Designing an antibody Fv against a Streptomyces DUF5133 protein

The target, a DUF5133 domain-containing protein: MLTPDPRYLRSLLARYADLRIAQCHGERGLEQRLEDVTYTLCVATGTTRVEDALAKADALLAAPADTASGTGPAPGGAELVA

The starting Fv: VH: DVQLQESGPSLVKPSQTLSLTCSVTGDGGNPGSLSWIRKFPGNRLEYMGFVLYYVEPYYNPSLKSRISITRDTSKNQYYLDLNSVTTEDTATYYCANYGGKYWGQGTLVTVSA VL: DIVLTQSPATLSVTPGNSVSLSCRASQSVQDDLHWYQQKSHESPRLLIKYASSSLSGIPSRFSGSGSGTDFTLSINSVETEDFGMYFCQQSWDVPYTFGGGTKLEIK

Structure prediction before any mutation:
């Protein structure tokens, strides 16, 4: 089973969120960067629209639940590569 | 106009938990990534971790067994807990958001017996 | 972890002259490289994001260039208020990392 690395998804989400908020605060010249991260999010989540990519990424990151219930080993170590 | 302010104790004993609060005002309900960064004596900066609204936090692997970042949405406050501190955790602690556009004033935490 | 190496560690300059500060990444970060200024007893101040994009309100004498692994912050006609520490930071991959800093001081 192949899934995107949770750390990589978090990087992409952080980049997207910060770019969107900068744009809302009137920063200009961000269009290409937003297009690039949106494309990458869509590819990483297997979706075609950013709204779907965001929802899928949230669902993927919620599943690991390596929270305070005990163990939080390195996230990448739990994933399998075929 | 976004403002961040760190608060918490300035002195913590070794082996205890360092607990800090970041209070955020003026963000208009537009959460971005909220990050915790620390600056050691000698001007070295370390990115400790961040949280996105609705997403589990990311922690720097150097700290992940000791660090916790949480949020209270009703107060728009973010919390840093760092367990089992040593004198090597003495640093100025900052919260920052919007990719580093806004920073709190920083709070010096000294870990000393 | 992506290592950012800043050089020189200290740069002495007479006000009015121009300087360049270097940041080299251990692997490509494309243009996800940002520059901060930090003066004594102040919080870091974001000057340049994405290698070359200045934030609103940053004096035009600050400019950034580079991509991939080699980045430069240029300060034309340094003013006395510019002395302090300068850090680069990458946001290409977690953990995000900072360079060791360059101290800009009066000659």
């Amino acid at each position: 089973m192949l899934t995107p690395d949770p750390r990589y998804l978090r990087s992409l989400l952080a980049r997207y969120a910060d770019l969107r908020i900068a744009q809302c605060h009137g920063e200009r010249g961000l269009e290409q960067r937003l297009e690039d991260v949106t494309y990458t999010l869509c590819v990483a989540t297997g979706t075609t629209r950013v709204e779907d990519a965001l929802a899928k990424a949230d669902a993927l990151l919620a599943a690991p639940a390596d929270t305070a219930s005990g163990t939080g080993p390195a996230p990448g170590g739990a994933e399998l590569v075929a | 106009d976004v403002q961040l302010q760190e608060s918490g104790p300035s002195l913590v004993k070794p082996s205890q938990t360092l607990s800090l609060t970041c209070s955020v005002t003026g963000d208009g309900g537009n959460p971005g990534s909220l990050s915790w960064i620390r600056k050691f004596p000698g001007n070295r900066l370390e990115y400790m971790g961040f949280v996105l609204y609705y997403v589990e936090p990311y922690y720097n692997p150097s700290l992940k067994s000791r660090i916790s970042i949480t949020r209270d949405t009703s107060k728009n406050q973010y919390y840093l807990d760092l367990n089992s501190v040593t004198t090597e955790d003495t640093a100025t602690y900052y919260c920052a958001n919007y990719g580093g556009k806004y920073w709190g004033q920083g709070t010096l935490v000294t870990v000393s017996a | 972890d992506i290592v950012l190496t800043q050089s020189p560690a200290t740069l002495s300059v007479t006000p009015g002259n121009s300087v360049s500060l270097s940041c080299r990444a251990s692997q490509s970060v494309q243009d996800d490289l940002h520059w901060y200024q930090q003066k004594s007893h102040e919080s870091p101040r974001l000057l340049i994001k994405y290698a070359s994009s200045s934030l609103s309100g940053i004096p035009s004498r600050f400019s950034g260039s580079g991509s991939g692994t080699d980045f430069t912050l240029s300060i034309n006609s340094v003013e006395t208020e510019d002395f302090g520490m300068y850090f680069c930071q990458q946001s290409w991959d977690v953990p995000y990392t900072f360079g060791g800093g360059t101290k800009l001081e009066i000659k």

The site is mostly helical, running from about R7 to R33, with a loop at E27 to L30 and the more distant D58 and L61 alongside. Binder residues are marked VH or VL, unmarked residues belong to the target, and each chain is numbered sequentially. Every structure and outcome here is computed, not measured in an assay.

1. What happens with VH L52->F + VH V55->I, both in CDR-H2? The design ranks worse than the start. VH L52 packs against L13 and A14, and VH V55 against L61, but the variant cannot be placed reliably. Both swaps add bulk, so crowding is plausible.

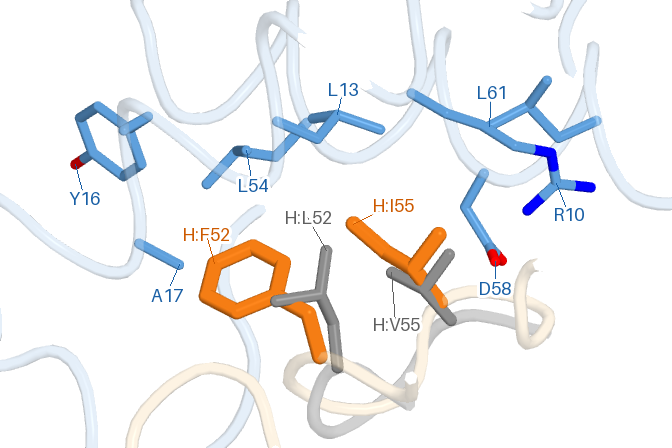
VH L52->F + VH V55->I near target L13, A17 and L61, with old side chains gray, new ones orange and target residues blue. The close-ups each come from a single predicted structure, whose polar contacts are dashed; the text counts only contacts that most of the models share.

2. How do VH G32->S + VH G99->A, in CDR-H1 and CDR-H3, fare? They bring a predicted loss. VH G32 grazes D18 and I21, while VH G99 makes a backbone hydrogen bond with D18. No dependable pose remains, perhaps because one of these spots only has room for glycine.

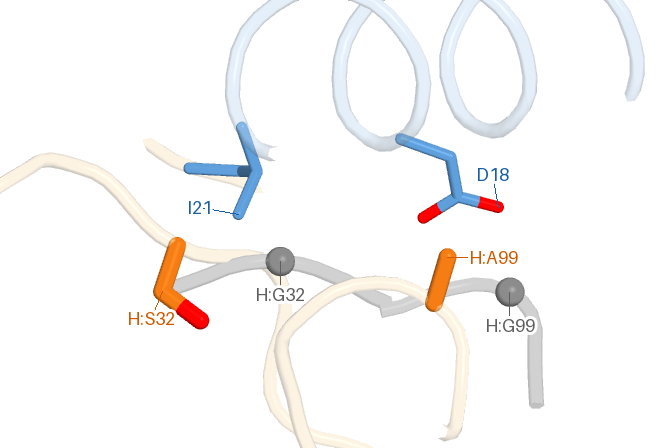
VH G32->S + VH G99->A beside target D18 and I21.

3. What does VH Y53->K do in CDR-H2? The ranking holds level, so the start remains the running best. Neither side chain keeps steady contact with the target. As the pose shifts, VH P57 gains a backbone hydrogen bond with R10 and VL Y50 loses one with R33.

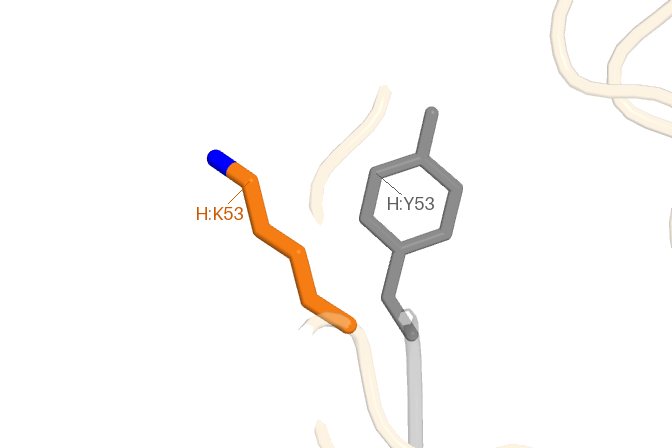
VH Y53->K, with no target residue near enough to draw.

4. What about VH L52->Y + VL Y96->F, in CDR-H2 and CDR-L3? Predicted affinity decreases. VL Y96 only brushes S11 and A14, whereas VH L52 rests on L13 and A14. The complex becomes uncertain, as in step 1. An aromatic ring may be too large at VH 52, though both trials include a second swap.

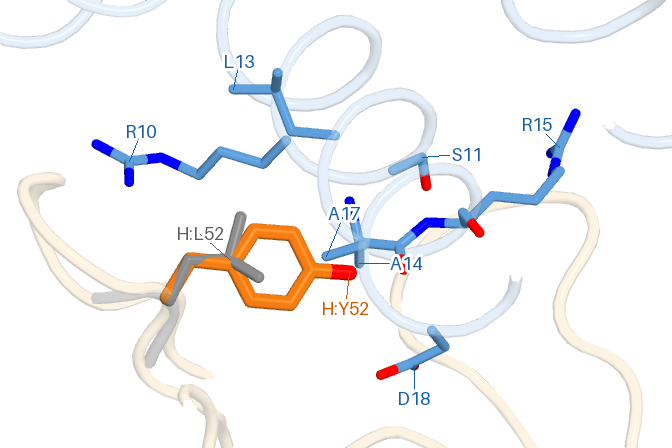
VH L52->Y, laid onto the earlier pose, near target L13, A14 and A17.

5. Where do VL S91->Q + VL W92->D take CDR-L3? To a worse rank. VL S91 skims R15, and VL W92 packs against it and shares a backbone hydrogen bond with it. The variant has no trustworthy pose. Aspartate complements arginine's charge but probably cannot replace the ring's broad surface, and glutamine may crowd the site.

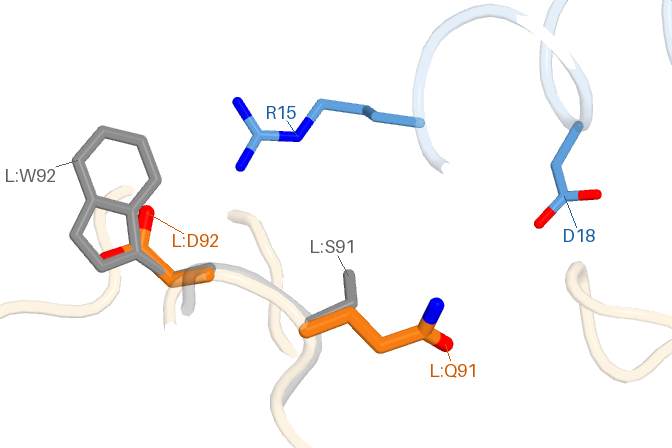
VL S91->Q + VL W92->D, laid onto the earlier pose, by target R15 and D18.

6. What comes of VH P31->G + VL S91->N, in CDR-H1 and CDR-L3? Predicted affinity is essentially unchanged, and neither swap is kept. Glycine grazes I21 as proline does. VL N91 gains a backbone hydrogen bond with R15, but in the shifted pose VH V55 leaves L61, which may offset it.

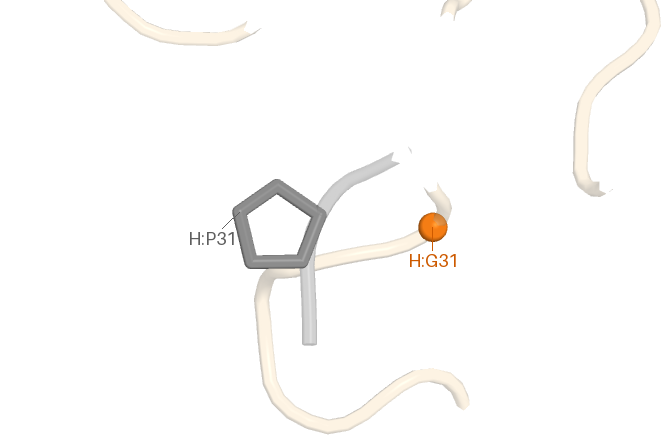
VH P31->G, with the old binder laid onto the new pose and no target residue within drawing range.

7. How does VH G99->E fare in CDR-H3? It is a predicted loss. Glycine's backbone hydrogen bond with D18 gives way to an unresolved complex. Together with step 2, this suggests little room for a side chain, and glutamate would also bring negative charge close to D18.

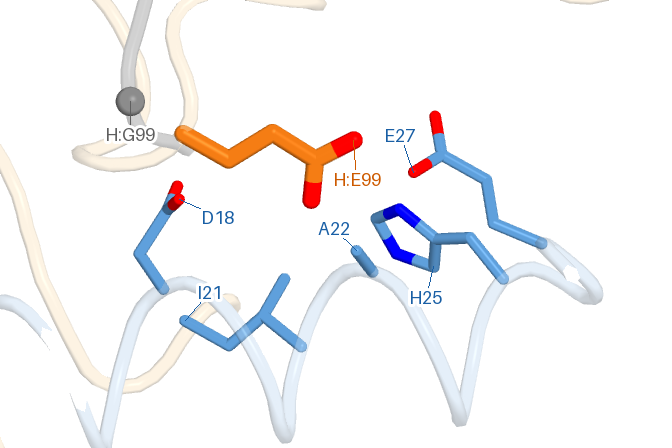
VH G99->E among target D18, I21, A22, H25 and E27.

8. What follows from VL D31->G + VL Y50->H, in CDR-L1 and CDR-L2? The pair ranks worse. VL D31 forms a salt bridge with R33, while VL Y50 packs on L19 and R33 and has a backbone hydrogen bond with R33. Removing the charge and shrinking the ring could both loosen this grip, and no convincing pose emerges.

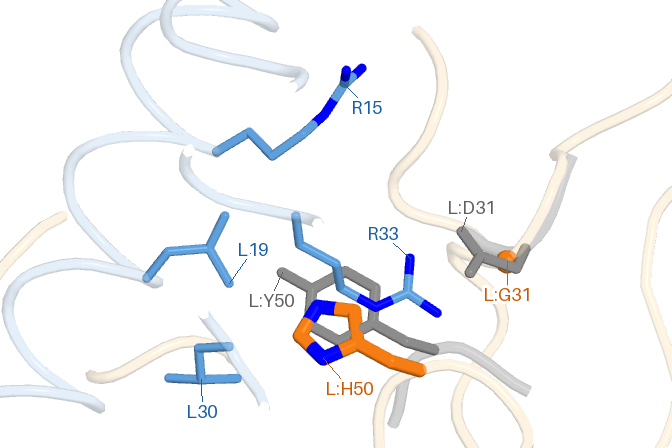
VL D31->G + VL Y50->H near target R15, L19, L30 and R33.

9. And VH Y98->P, in CDR-H3? Predicted affinity decreases. Tyrosine lies against I21 and H25, but with proline the binding mode is unclear. Proline likely both gives up that surface and constrains the backbone next to VH G99.

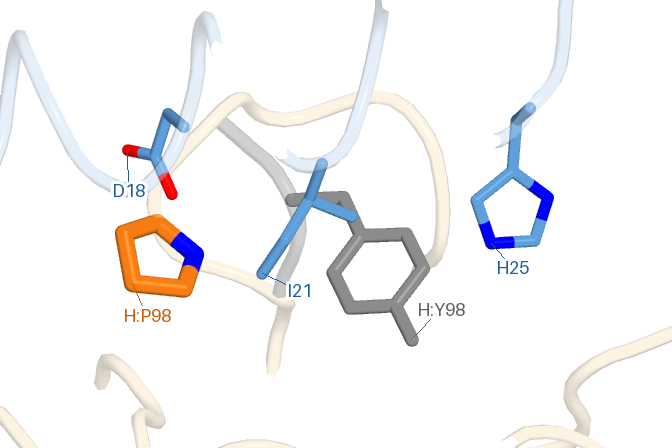
VH Y98->P, laid onto the earlier pose, near target D18, I21 and H25.

10. What does VH Y58->D bring to CDR-H2? A predicted gain, making this the running best. Tyrosine packs on R10, whereas aspartate packs on and forms salt bridges with both R7 and R10. Matching these positive charges seems to outweigh the backbone hydrogen bonds lost as the pose shifts, from VH E56 to R10 and VL Y50 to R33.

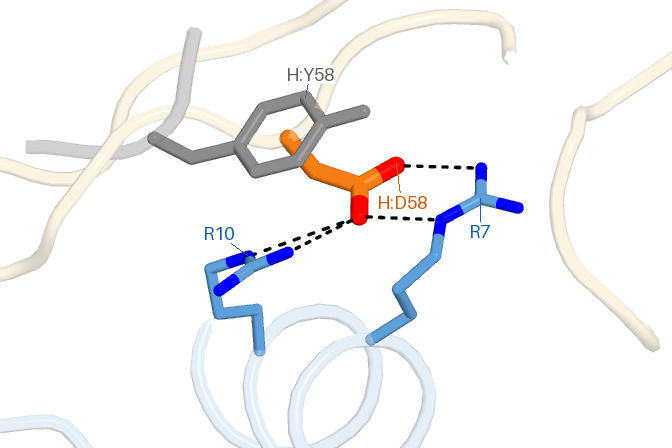
VH Y58->D beside target R7 and R10.

11. How do VH Y59->F + VL S91->E, in CDR-H2 and CDR-L3, compare? They rank worse. In the running best, VH Y59 and VL S91 have backbone hydrogen bonds with R7 and R15 respectively. The variant's placement is unreliable. Like glutamine in step 5, glutamate may be too long for VL 91, although the lost tyrosine hydroxyl could also matter.

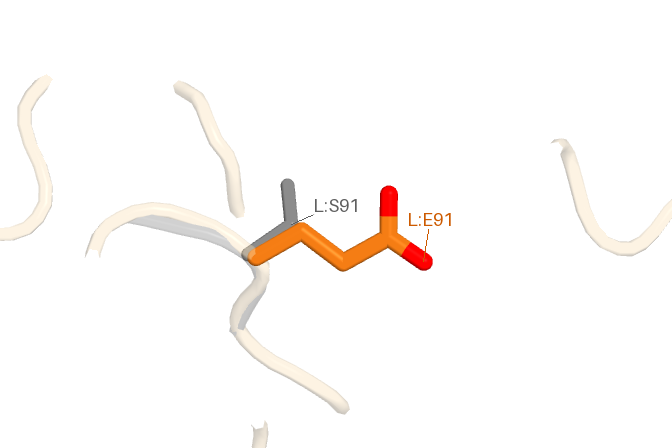
VL S91->E, laid onto the earlier pose, with no target residue close enough to show.

12. What does VH Y53->K do now that VH D58 is present? Predicted affinity increases, and the swap is carried forward. Tyrosine has no steady partner, but VH K53 makes a backbone-to-backbone hydrogen bond with G77 near the target's C-terminus. That bond needs no lysine side chain, so the effect may be indirect. Step 3 shows that it depends on the background.

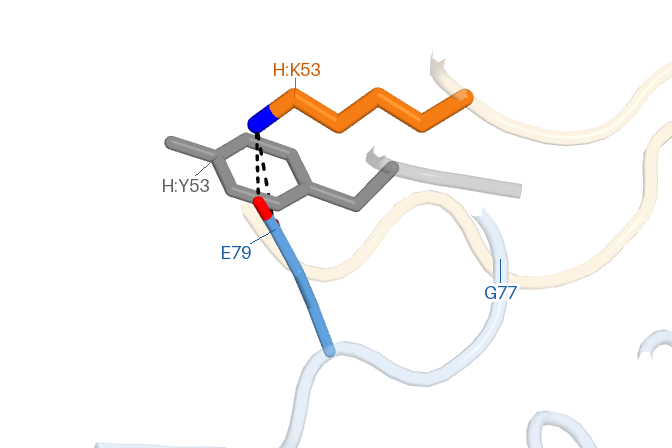
VH Y53->K near target G77 and E79.

13. What results from VL D32->N + VL D93->I, in CDR-L1 and CDR-L3? A large predicted gain, and both join the running best. VL 32 trades its salt bridge with R15 for a hydrogen bond. VL 93, previously without steady contact, packs on R7 and Y8, whose aliphatic stem and ring suit isoleucine. The pose shifts: VH V55 meets target D58, VH E56 regains R10, and VH Y98 hydrogen-bonds to H25. Meanwhile VH F50 leaves R10, and VH D58 and VH Y59 lose their bonds with R7. Neither swap can be credited alone.

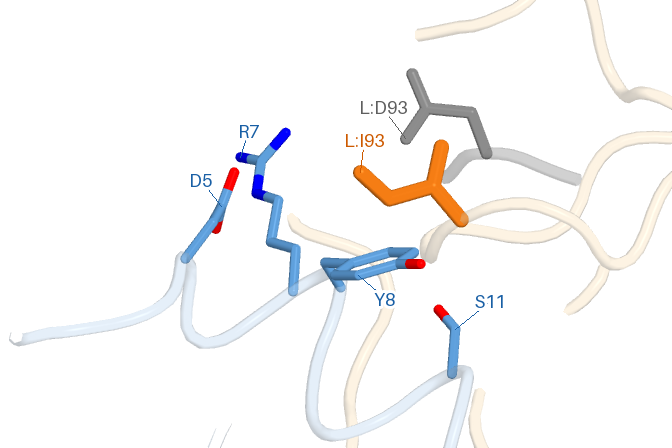
VL D93->I among target D5, R7, Y8 and S11.

14. What of VH Y54->N + VL Y50->E, in CDR-H2 and CDR-L2? This design ranks worse. VH 54 loses its packing on L54. VL 50 keeps touching R33 and adds a salt bridge there, but gives up R15 and L19. The new charge pair and VH F50's return to R10 apparently cannot make up for the missing rings.

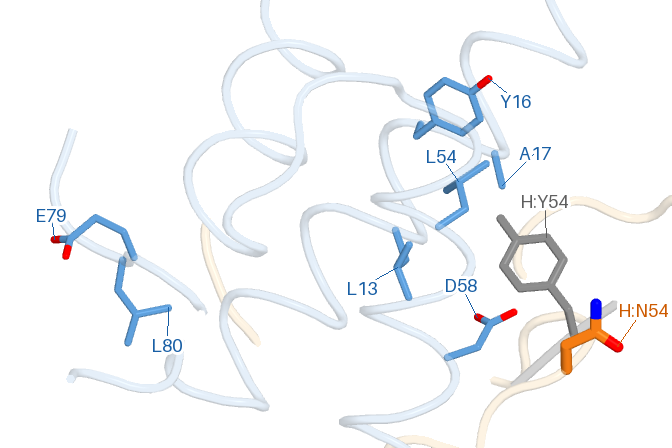
VH Y54->N near target L13, Y16, L54 and D58.

15. How do VH G32->L + VH E56->D, in CDR-H1 and CDR-H2, turn out? As a predicted loss. Leucine packs on I21, which glycine only grazes, but VH N30 loses I21 and VH S33 loses its backbone bond with D18, hinting at crowding. The shorter VH D56 lets go of R10, and VH V55 leaves target D58. New VL contacts with R7 and R15 do not compensate.

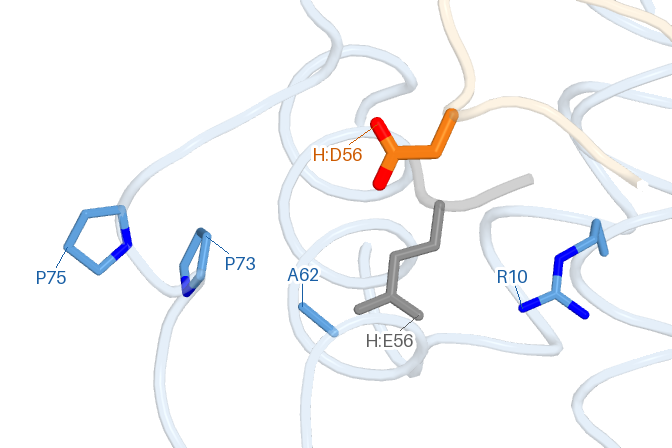
VH E56->D near target R10, A62, P73 and P75.

16. What happens with VL S53->V + VL W92->F, in CDR-L2 and CDR-L3? The design ranks better, and both are kept. Valine packs on L30, where serine has no steady contact. Phenylalanine retains tryptophan's packing on Y8 and backbone hydrogen bond with R15. In the shifted pose, VL K49 and VL Y50 also reach L30 and VH K101 forms a salt bridge with E27, while VH Y98 loses its hydrogen bond to H25. Covering hydrophobic L30 plausibly helps, though the swaps are not tested separately.

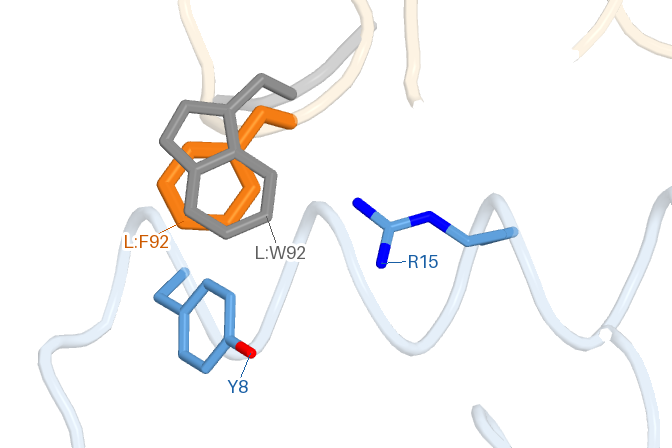
VL W92->F beside target Y8 and R15.

The best design overall comes from step 16 and carries VH Y53->K + VH Y58->D + VL D32->N + VL S53->V + VL W92->F + VL D93->I. It ranks far better than the start, with a confidently predicted interface.

Its sequence: VH: DVQLQESGPSLVKPSQTLSLTCSVTGDGGNPGSLSWIRKFPGNRLEYMGFVLKYVEPDYNPSLKSRISITRDTSKNQYYLDLNSVTTEDTATYYCANYGGKYWGQGTLVTVSA VL: DIVLTQSPATLSVTPGNSVSLSCRASQSVQDNLHWYQQKSHESPRLLIKYASVSLSGIPSRFSGSGSGTDFTLSINSVETEDFGMYFCQQSFIVPYTFGGGTKLEIK

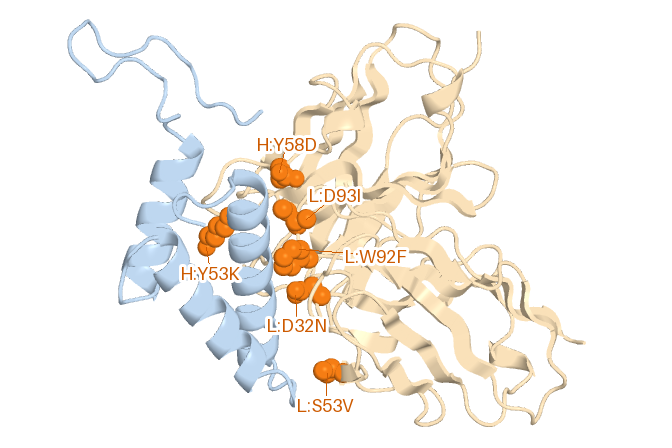
The whole final complex, with the target pale blue, the binder pale orange and side chains that differ from the start as orange spheres.

For this target, the predictions favor nonpolar surface along the helices and the neighboring loop. That means leucine at VH 52 over L13 and A14, tyrosine at VH 98 over I21 and H25, and tyrosine at VL 50 across R15, L19, L30 and R33. An aromatic at VL 92 and branched hydrophobic residues at VL 93 and VL 94 cover R7 and Y8, while valine at VL 53 meets L30.

Polar contacts are favored in specific places: VH S33 and VH G99 at D18, VL N32 and VL S91 at R15, VL D31 at R33, and VL K49 and VH K101 at E27. Aspartate is preferred at VH 58 beside R10, although its salt bridges, like the VH K53 bond to G77, are not evident in the final interface.

The predictions disfavor proline at VH 98 and glutamate at VH 99. From paired swaps, they more tentatively warn against any side chain at VH 32 or VH 99, aromatics at VH 52, long residues at VL 91, and trading the rings at VL 50 or VL 92 for acids, even beside an arginine.